# A nanobody interface with a Rhodobacterales phage tail assembly chaperone

## The starting design

The starting design is a nanobody (VHH) that sits across several helices and an adjoining loop of the phage tail assembly chaperone protein (E, or 41 or 14) from Rhodobacterales. All structures and binding changes described here are computed, not measured. Residues are numbered sequentially along each chain, not by an antibody convention.

Target sequence: MDLPITISLKRPITVDGKTIDSLTFDEPTIGAQIDYAELEDELGLAEMRHALANAGASDTGPDGIPASVSMRVTQFWIEALAGLPKGAARGIKASDQMAVNTAVDAVLSVQAAGSDEAPEVGNESPAL

Starting binder sequence: EVQLVESGGGLVQAGGSLRLSCVASGITSNSNALAWYRQPPGNERDWVATILFYTPDYADSVKGRFTVSRDNAKNTLYLQMNSLEPEDTATYYCWDVNEKIWGQGTLVTVSS

Modelled complex:
């Protein structure tokens, strides 16, 4: 997967008085990673991880992630990766949502899959 | 409906490595919360690792040896297991937190 990823919008949006007809997604900045950690604290995701570790996977385990939380996480990454001001992703039309979400997932997937863990003993990375 | 299929298990000597895969299939594969569990022979299923969105967390017994990652383009969750010990012998299961579904499991056997 090559970065950056550019998506043409079927329905252009207005950001700070300018019409934007494409979005370009690039790797996260250190600032974005810090901001995301703060968002996770706000959304209670650390507590959910703890509950999964202690209670296990069961019918009495923690509830799943609410849709509102998932939407906030998605909005955050769209804005952070595309260099948009906070709130600008709210203007993206439903017909563009799949393409935009796919681009975000591709960027964040590449970041995770491309890690080379040099200090691990016996680490061999087979071809995917 | 979402289905999870694990693979990559097998027999490996102590000190070795394996990479497990969990492939999600279904109408939508936007799974935001996935976990690995393992069931040693004759024992209960134990938590191994969780990834919520893009942030992993690990059981103390595997920290530094196991790494989770995901490739959303392939709808795949990975578990890289290094420095394997006989105590890691178990059937490894993938769990989707939102759908509350298990995969069928993949057996890992670590010989001394």

In the binder's CDR2 loop, Leu52 lies against target Met48 and Arg49, and Phe53 sits among target Leu45, Ile65, Ser70 and Val73. Binder Tyr54 and Thr55 hydrogen-bond to target Asp105 and Glu40, respectively, and Asn32 of CDR1 bonds to target Ser70. CDR3 and the framework residues Tyr37, Trp47 and Trp102 meet the target between Leu52 and Ile65.

Each variant is made from, and compared with, the working design, meaning the best so far. Initially this is the starting design.

## CDR2 and its neighbors at the target helices

With binder asparagine 32 to tyrosine and threonine 55 to isoleucine, the predicted interaction suffers greatly. Tyr32 touches target Ser70 without the former hydrogen bond, and Ile55 exchanges the bond to target Glu40 for contact with target Tyr36 and Arg49. The binder also shifts. Losing these polar pairings is a plausible cause, but the two replacements cannot be judged separately.

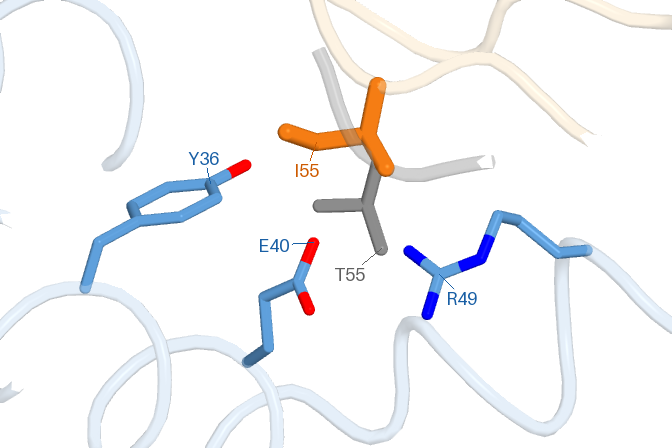
Binder threonine 55 to isoleucine near target Tyr36, Glu40 and Arg49, with the old side chain gray, the new one orange and target residues blue. These views use one predicted model apiece and draw its polar contacts as dashes; the text counts only contacts that most of the models share.

The binder with phenylalanine 53 to leucine and threonine 55 to serine is expected to bind less avidly than the working design. Ser55 retains a hydroxyl and the bond to target Glu40. Leu53 still meets target Ile65, Ser70 and Val73 but loses target Leu45, suggesting that it fills this largely nonpolar site less well than the ring.

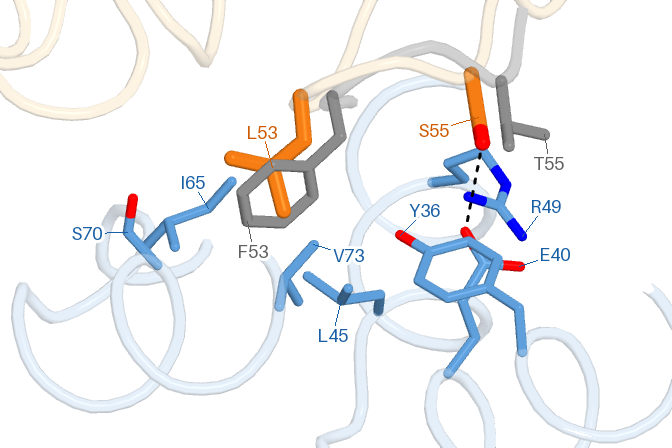
Binder phenylalanine 53 to leucine and threonine 55 to serine, with target Glu40, Leu45, Ile65, Ser70 and Val73.

The predicted consequence of binder aspartate 57 to glycine is weakened binding. Asp57 rests against target Arg49, whereas glycine has no lasting partner, and the binder moves. The loss may reflect the missing negative charge beside arginine, a more flexible backbone, or both.

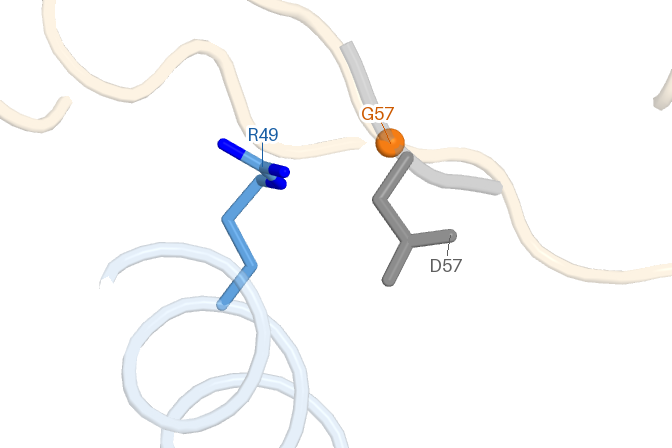
Binder aspartate 57 to glycine beside target Arg49.

The modelled interaction suffers with binder phenylalanine 53 to tyrosine. The ring keeps its neighbors and adds a hydrogen bond to target Ser70, but binder Asn32 loses its own bond to that serine as the complex rearranges. The hydroxyl thus appears to exchange one bond for another while bringing polarity into a mostly hydrophobic site.

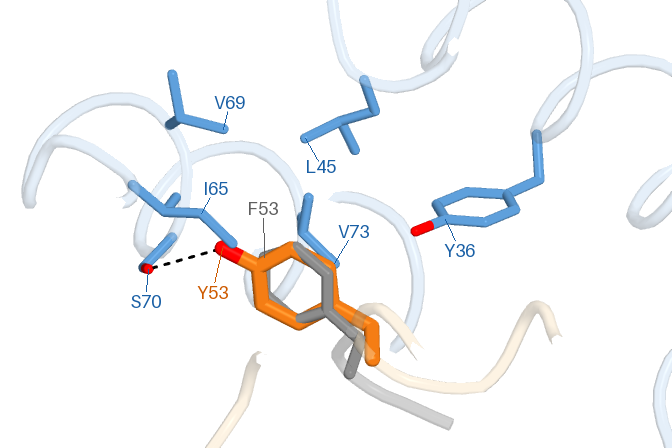
Binder phenylalanine 53 to tyrosine among target Leu45, Ile65, Ser70 and Val73.

With tyrosine 54 to leucine and valine 97 to leucine, the binder is predicted to bind less avidly than the working design. Leu54 touches target Trp77 and Leu108 but cannot hydrogen-bond to target Asp105, while position 97 stays against target Leu52. In the shifted complex, binder Tyr37, Asp57 and Asn98 also lose contacts. The missing Asp105 bond may contribute, although this variant does not isolate it.

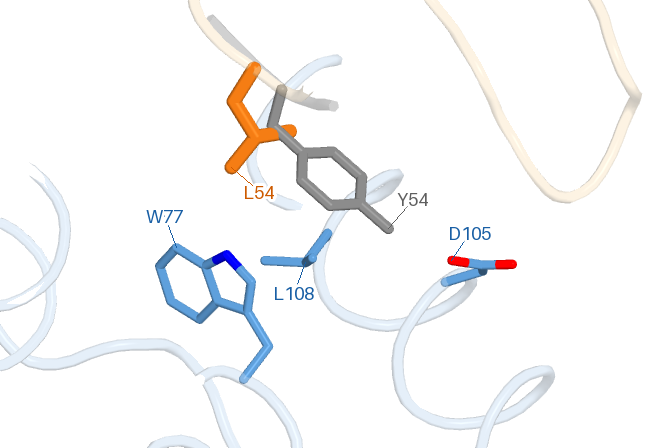
Binder tyrosine 54 to leucine near target Trp77, Asp105 and Leu108.

For binder threonine 55 to serine with lysine 100 to asparagine, the computed consequence is essentially preserved binding. Ser55 keeps the bond to target Glu40. Position 100 loses its bond to the backbone of target Pro62, while binder Thr50 and Trp95 settle against target Leu52. The lysine's bond seems either dispensable or compensated for, and neither replacement is carried forward.

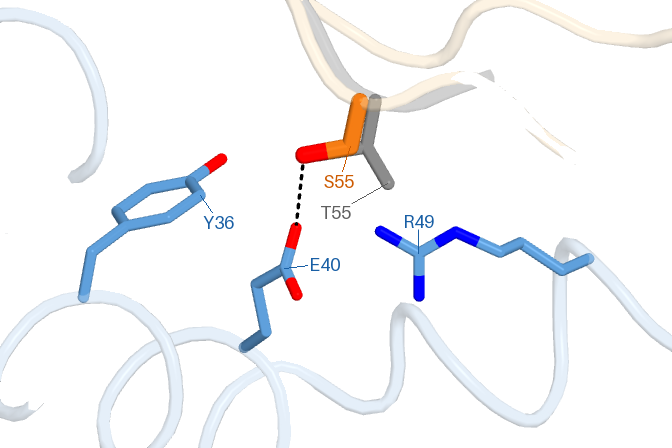
Binder threonine 55 to serine near target Tyr36, Glu40 and Arg49.

## The target loop and the adjoining hydrophobic patch

The interaction is predicted to suffer with binder tryptophan 95 to glutamate. The indole lies against target Ala57, whereas glutamate only grazes target Gly56. New contacts elsewhere apparently fail to make up for exchanging a broad aromatic surface for a charge.

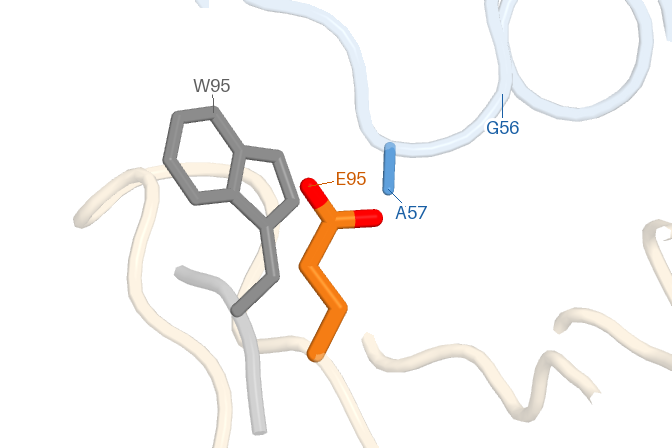
Binder tryptophan 95 to glutamate beside target Gly56 and Ala57.

The binder with asparagine 98 to glutamine is expected to hold the target less avidly than the working design does. Both residues touch target Gly64 and hydrogen-bond to the backbone of target Ile65, so the contacts do not explain the difference.

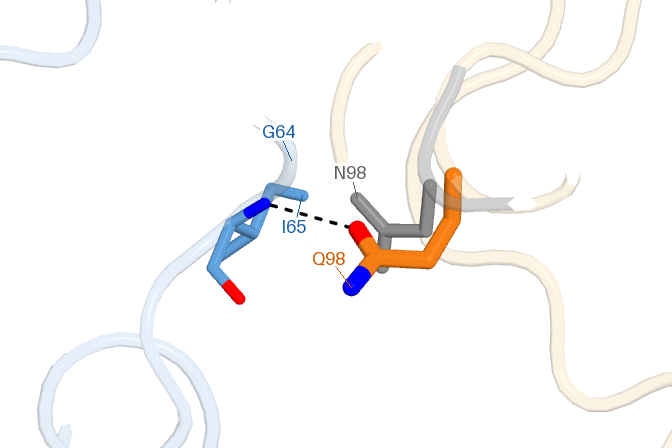
Binder asparagine 98 to glutamine beside target Gly64 and Ile65.

The modelled consequence of binder phenylalanine 53 to alanine is greatly weakened binding. This variant cannot be placed reliably on the target, so its contacts are unknown. A methyl group presumably leaves empty much of the space that the ring fills between target Leu45, Ile65, Ser70 and Val73.

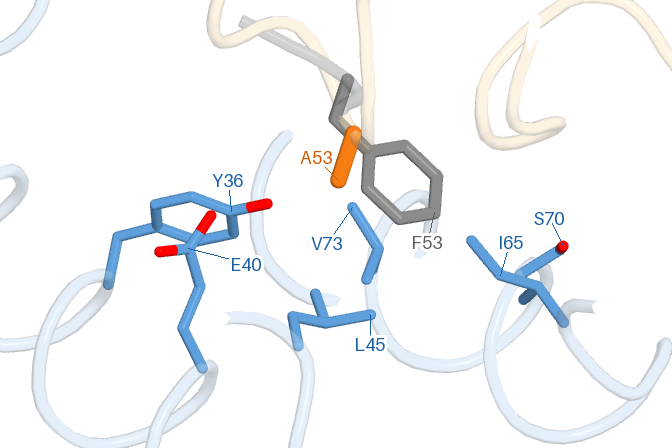
Binder phenylalanine 53 to alanine, with target Leu45, Ile65, Ser70 and Val73.

With binder tryptophan 95 to valine, the computed interaction suffers. Valine loses target Ala57 and finds no consistent substitute, and binder Asp57 parts from target Arg49. Together with the glutamate variant, this suggests that position 95 needs reach and that hydrophobicity alone is insufficient.

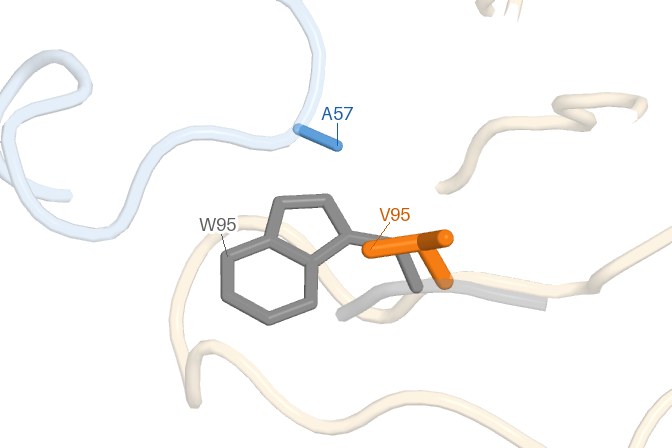
Binder tryptophan 95 to valine beside target Ala57.

## CDR1 and the surface around target Ile65 and Ser70

A binder carrying asparagine 32 to leucine and threonine 55 to glutamine is predicted to bind less avidly than the working design. Leu32 gives up the bond to target Ser70 and only brushes target Thr74. Gln55 meets target Tyr36 and Asn123 instead of bonding to target Glu40. As with the earlier pair at these positions, short polar side chains seem preferable at one or both.

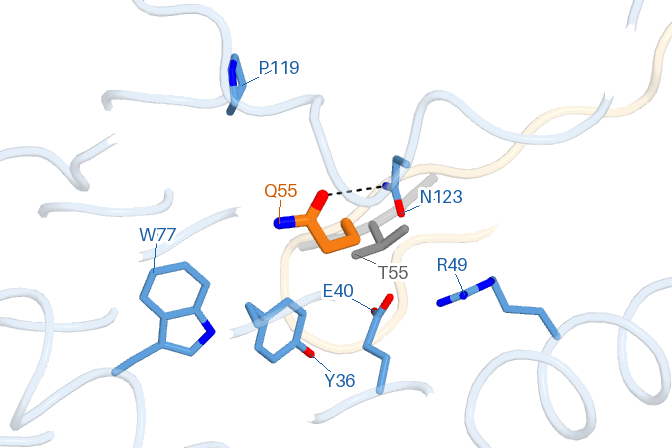
Binder threonine 55 to glutamine near target Tyr36, Glu40, Arg49 and Asn123.

The predicted consequence of binder alanine 33 to glycine is strengthened binding. Without its methyl group, position 33 scarcely reaches target Ile65, while binder Asn98 gains close contact with that residue. Glycine may give the neighboring loops room or flexibility to fit around the isoleucine. This variant becomes the working design.

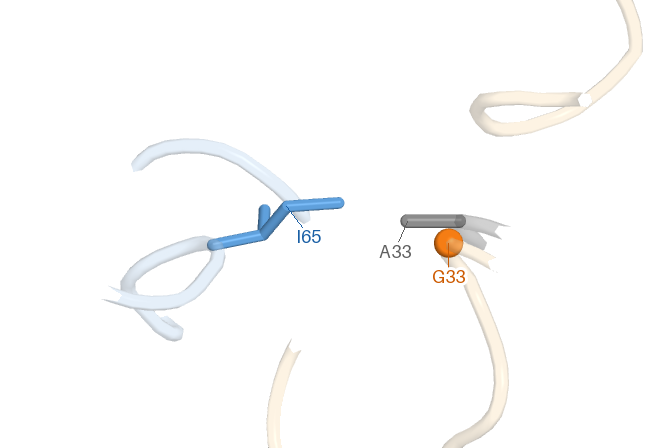
Binder alanine 33 to glycine beside target Ile65.

With binder phenylalanine 53 to leucine and valine 97 to histidine, the modelled interaction suffers severely. Leu53 retains the ring's partners. His97 still touches target Leu52 but loses target Gly64, and binder Tyr37 no longer bonds to the backbone of target Leu52. A polar imidazole may be poorly suited to this nonpolar surface.

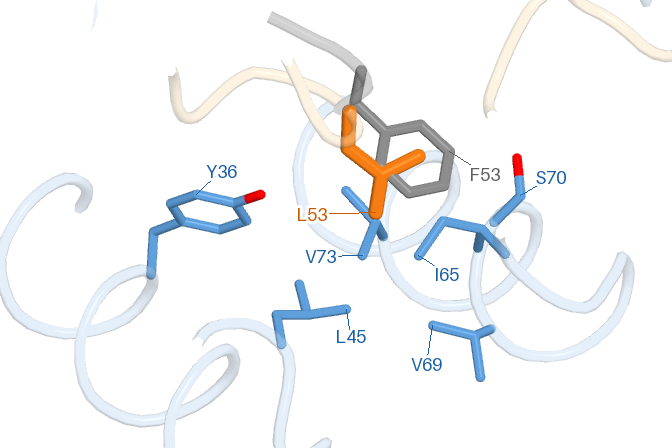
Binder phenylalanine 53 to leucine among target Leu45, Ile65, Val69, Ser70 and Val73.

The binder with phenylalanine 53 to leucine alone is expected to bind less avidly than the working design. Although the binder shifts, leucine still reaches target Leu45, Ile65, Ser70 and Val73, so the larger, flat ring probably fits the same neighbors more closely. The decline is milder than in the preceding variant, implying that His97 adds a penalty there.

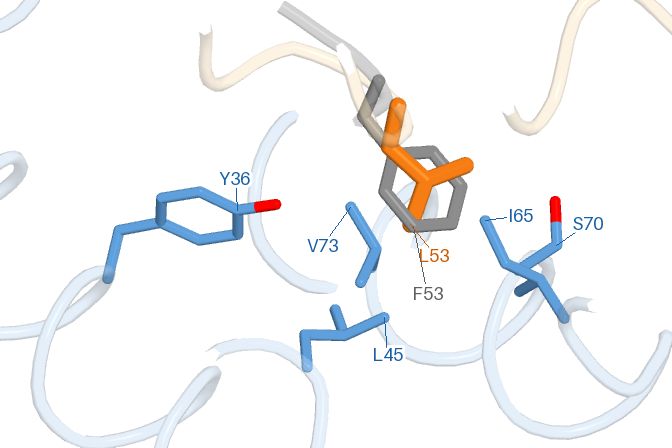
Binder phenylalanine 53 to leucine among target Tyr36, Leu45, Ile65, Ser70 and Val73.

## CDR2 and CDR3 along the helical face

For binder threonine 55 to tryptophan, the computed consequence is sharply weakened binding. In the working design, Thr55 now only skims target Tyr36, Glu40 and Arg49, yet the variant has no dependable bound arrangement. The indole may simply be too large, since light contact need not mean spare room.

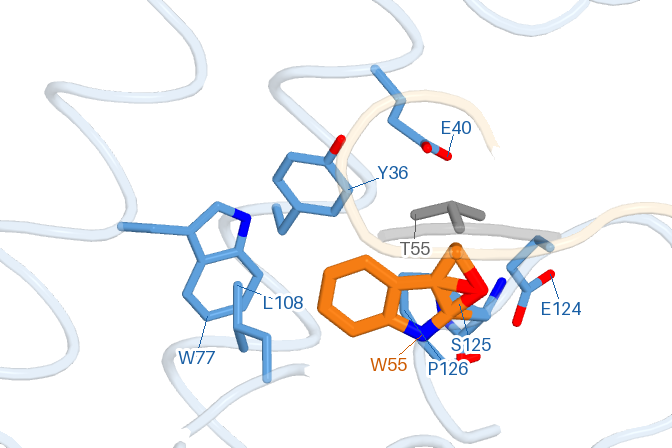
Binder threonine 55 to tryptophan, with target Tyr36, Glu40, Trp77 and Leu108.

With binder threonine 50 to asparagine and valine 97 to leucine, the predicted interaction benefits. Asn50 rests against target Leu52, which threonine hardly reaches. Where valine meets target Leu52 and Gly64, leucine spans target Met48, Leu52 and Ile65. As the binder shifts, its Tyr37 leaves target Gly56 and Ala57 and gains backbone bonds to target Ala53, Asn54 and Ala55.

Fuller hydrophobic packing and the new bonds could both contribute. Neither replacement can take the credit alone, particularly as Leu97 also occurs in the less favorable Leu54 variant. Both join Gly33 in the working design.

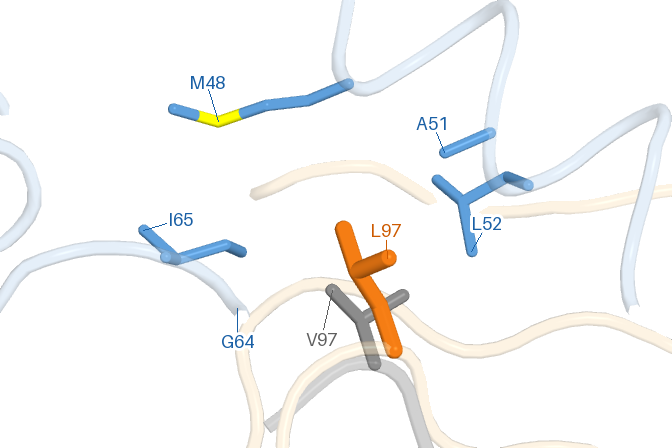
Binder valine 97 to leucine among target Met48, Leu52, Gly64 and Ile65.

The binder with tyrosine 54 to asparagine is predicted to bind far less avidly than the working design. Tyrosine lies against target Trp77, Asp105 and Leu108 and hydrogen-bonds to the aspartate, whereas asparagine merely grazes the leucine. Binder Tyr37 also loses its bonds to target Asn54 and Ala55. A short amide apparently supplies neither the ring's surface nor the hydroxyl's reach, and Tyr54 is retained.

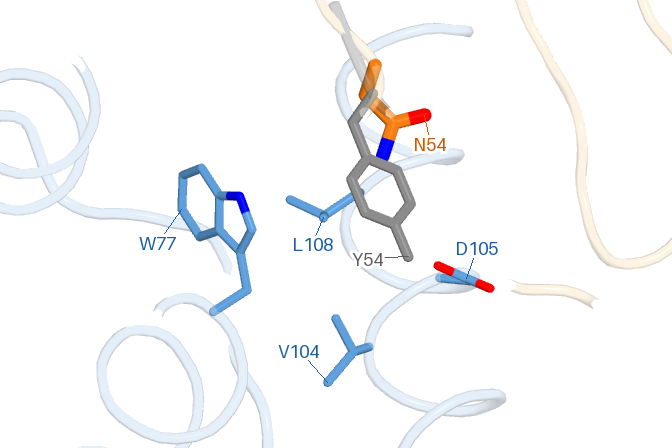
Binder tyrosine 54 to asparagine near target Trp77, Val104, Asp105 and Leu108.

## The interface as a whole

The best design overall carries alanine 33 to glycine, threonine 50 to asparagine and valine 97 to leucine. It is predicted to bind more strongly than the starting design, and its interface is modelled with confidence.

Final binder sequence: EVQLVESGGGLVQAGGSLRLSCVASGITSNSNGLAWYRQPPGNERDWVANILFYTPDYADSVKGRFTVSRDNAKNTLYLQMNSLEPEDTATYYCWDLNEKIWGQGTLVTVSS

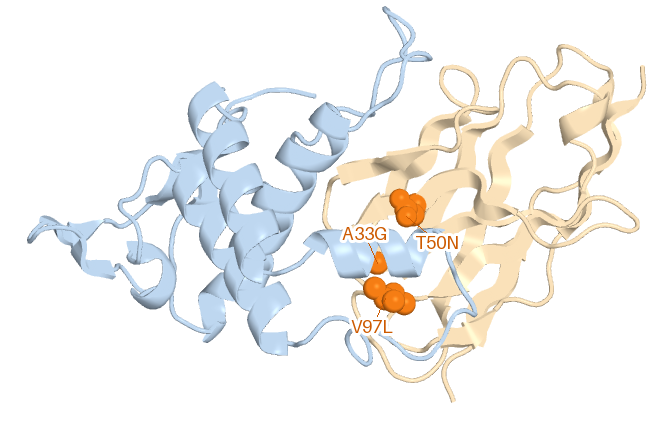
The final complex, with the target pale blue, the binder pale orange and side chains that differ from the start as orange spheres.

The predictions favor a binder anchored by aromatic residues in CDR2. Phe53 fills the patch formed by target Leu45, Ile65, Val69, Ser70 and Val73, and outperforms leucine, tyrosine and alanine. Binder Tyr54 offers a ring to target Trp77 and Leu108 and a hydrogen bond to target Asp105. Near target Leu52 and the following loop, the favored binder keeps a large Trp95, uses Tyr37 to bond to the target backbone, and combines Asn50 with a nonpolar Leu97.

Around these anchors, the predictions prefer compact binder residues: glycine at 33, asparagine at 32 and 98, aspartate at 57, and threonine or possibly serine at 55. They argue against shrinking the aromatic residues at 53, 54 and 95, adding a hydroxyl at 53, placing histidine at 97, or introducing bulk at 55.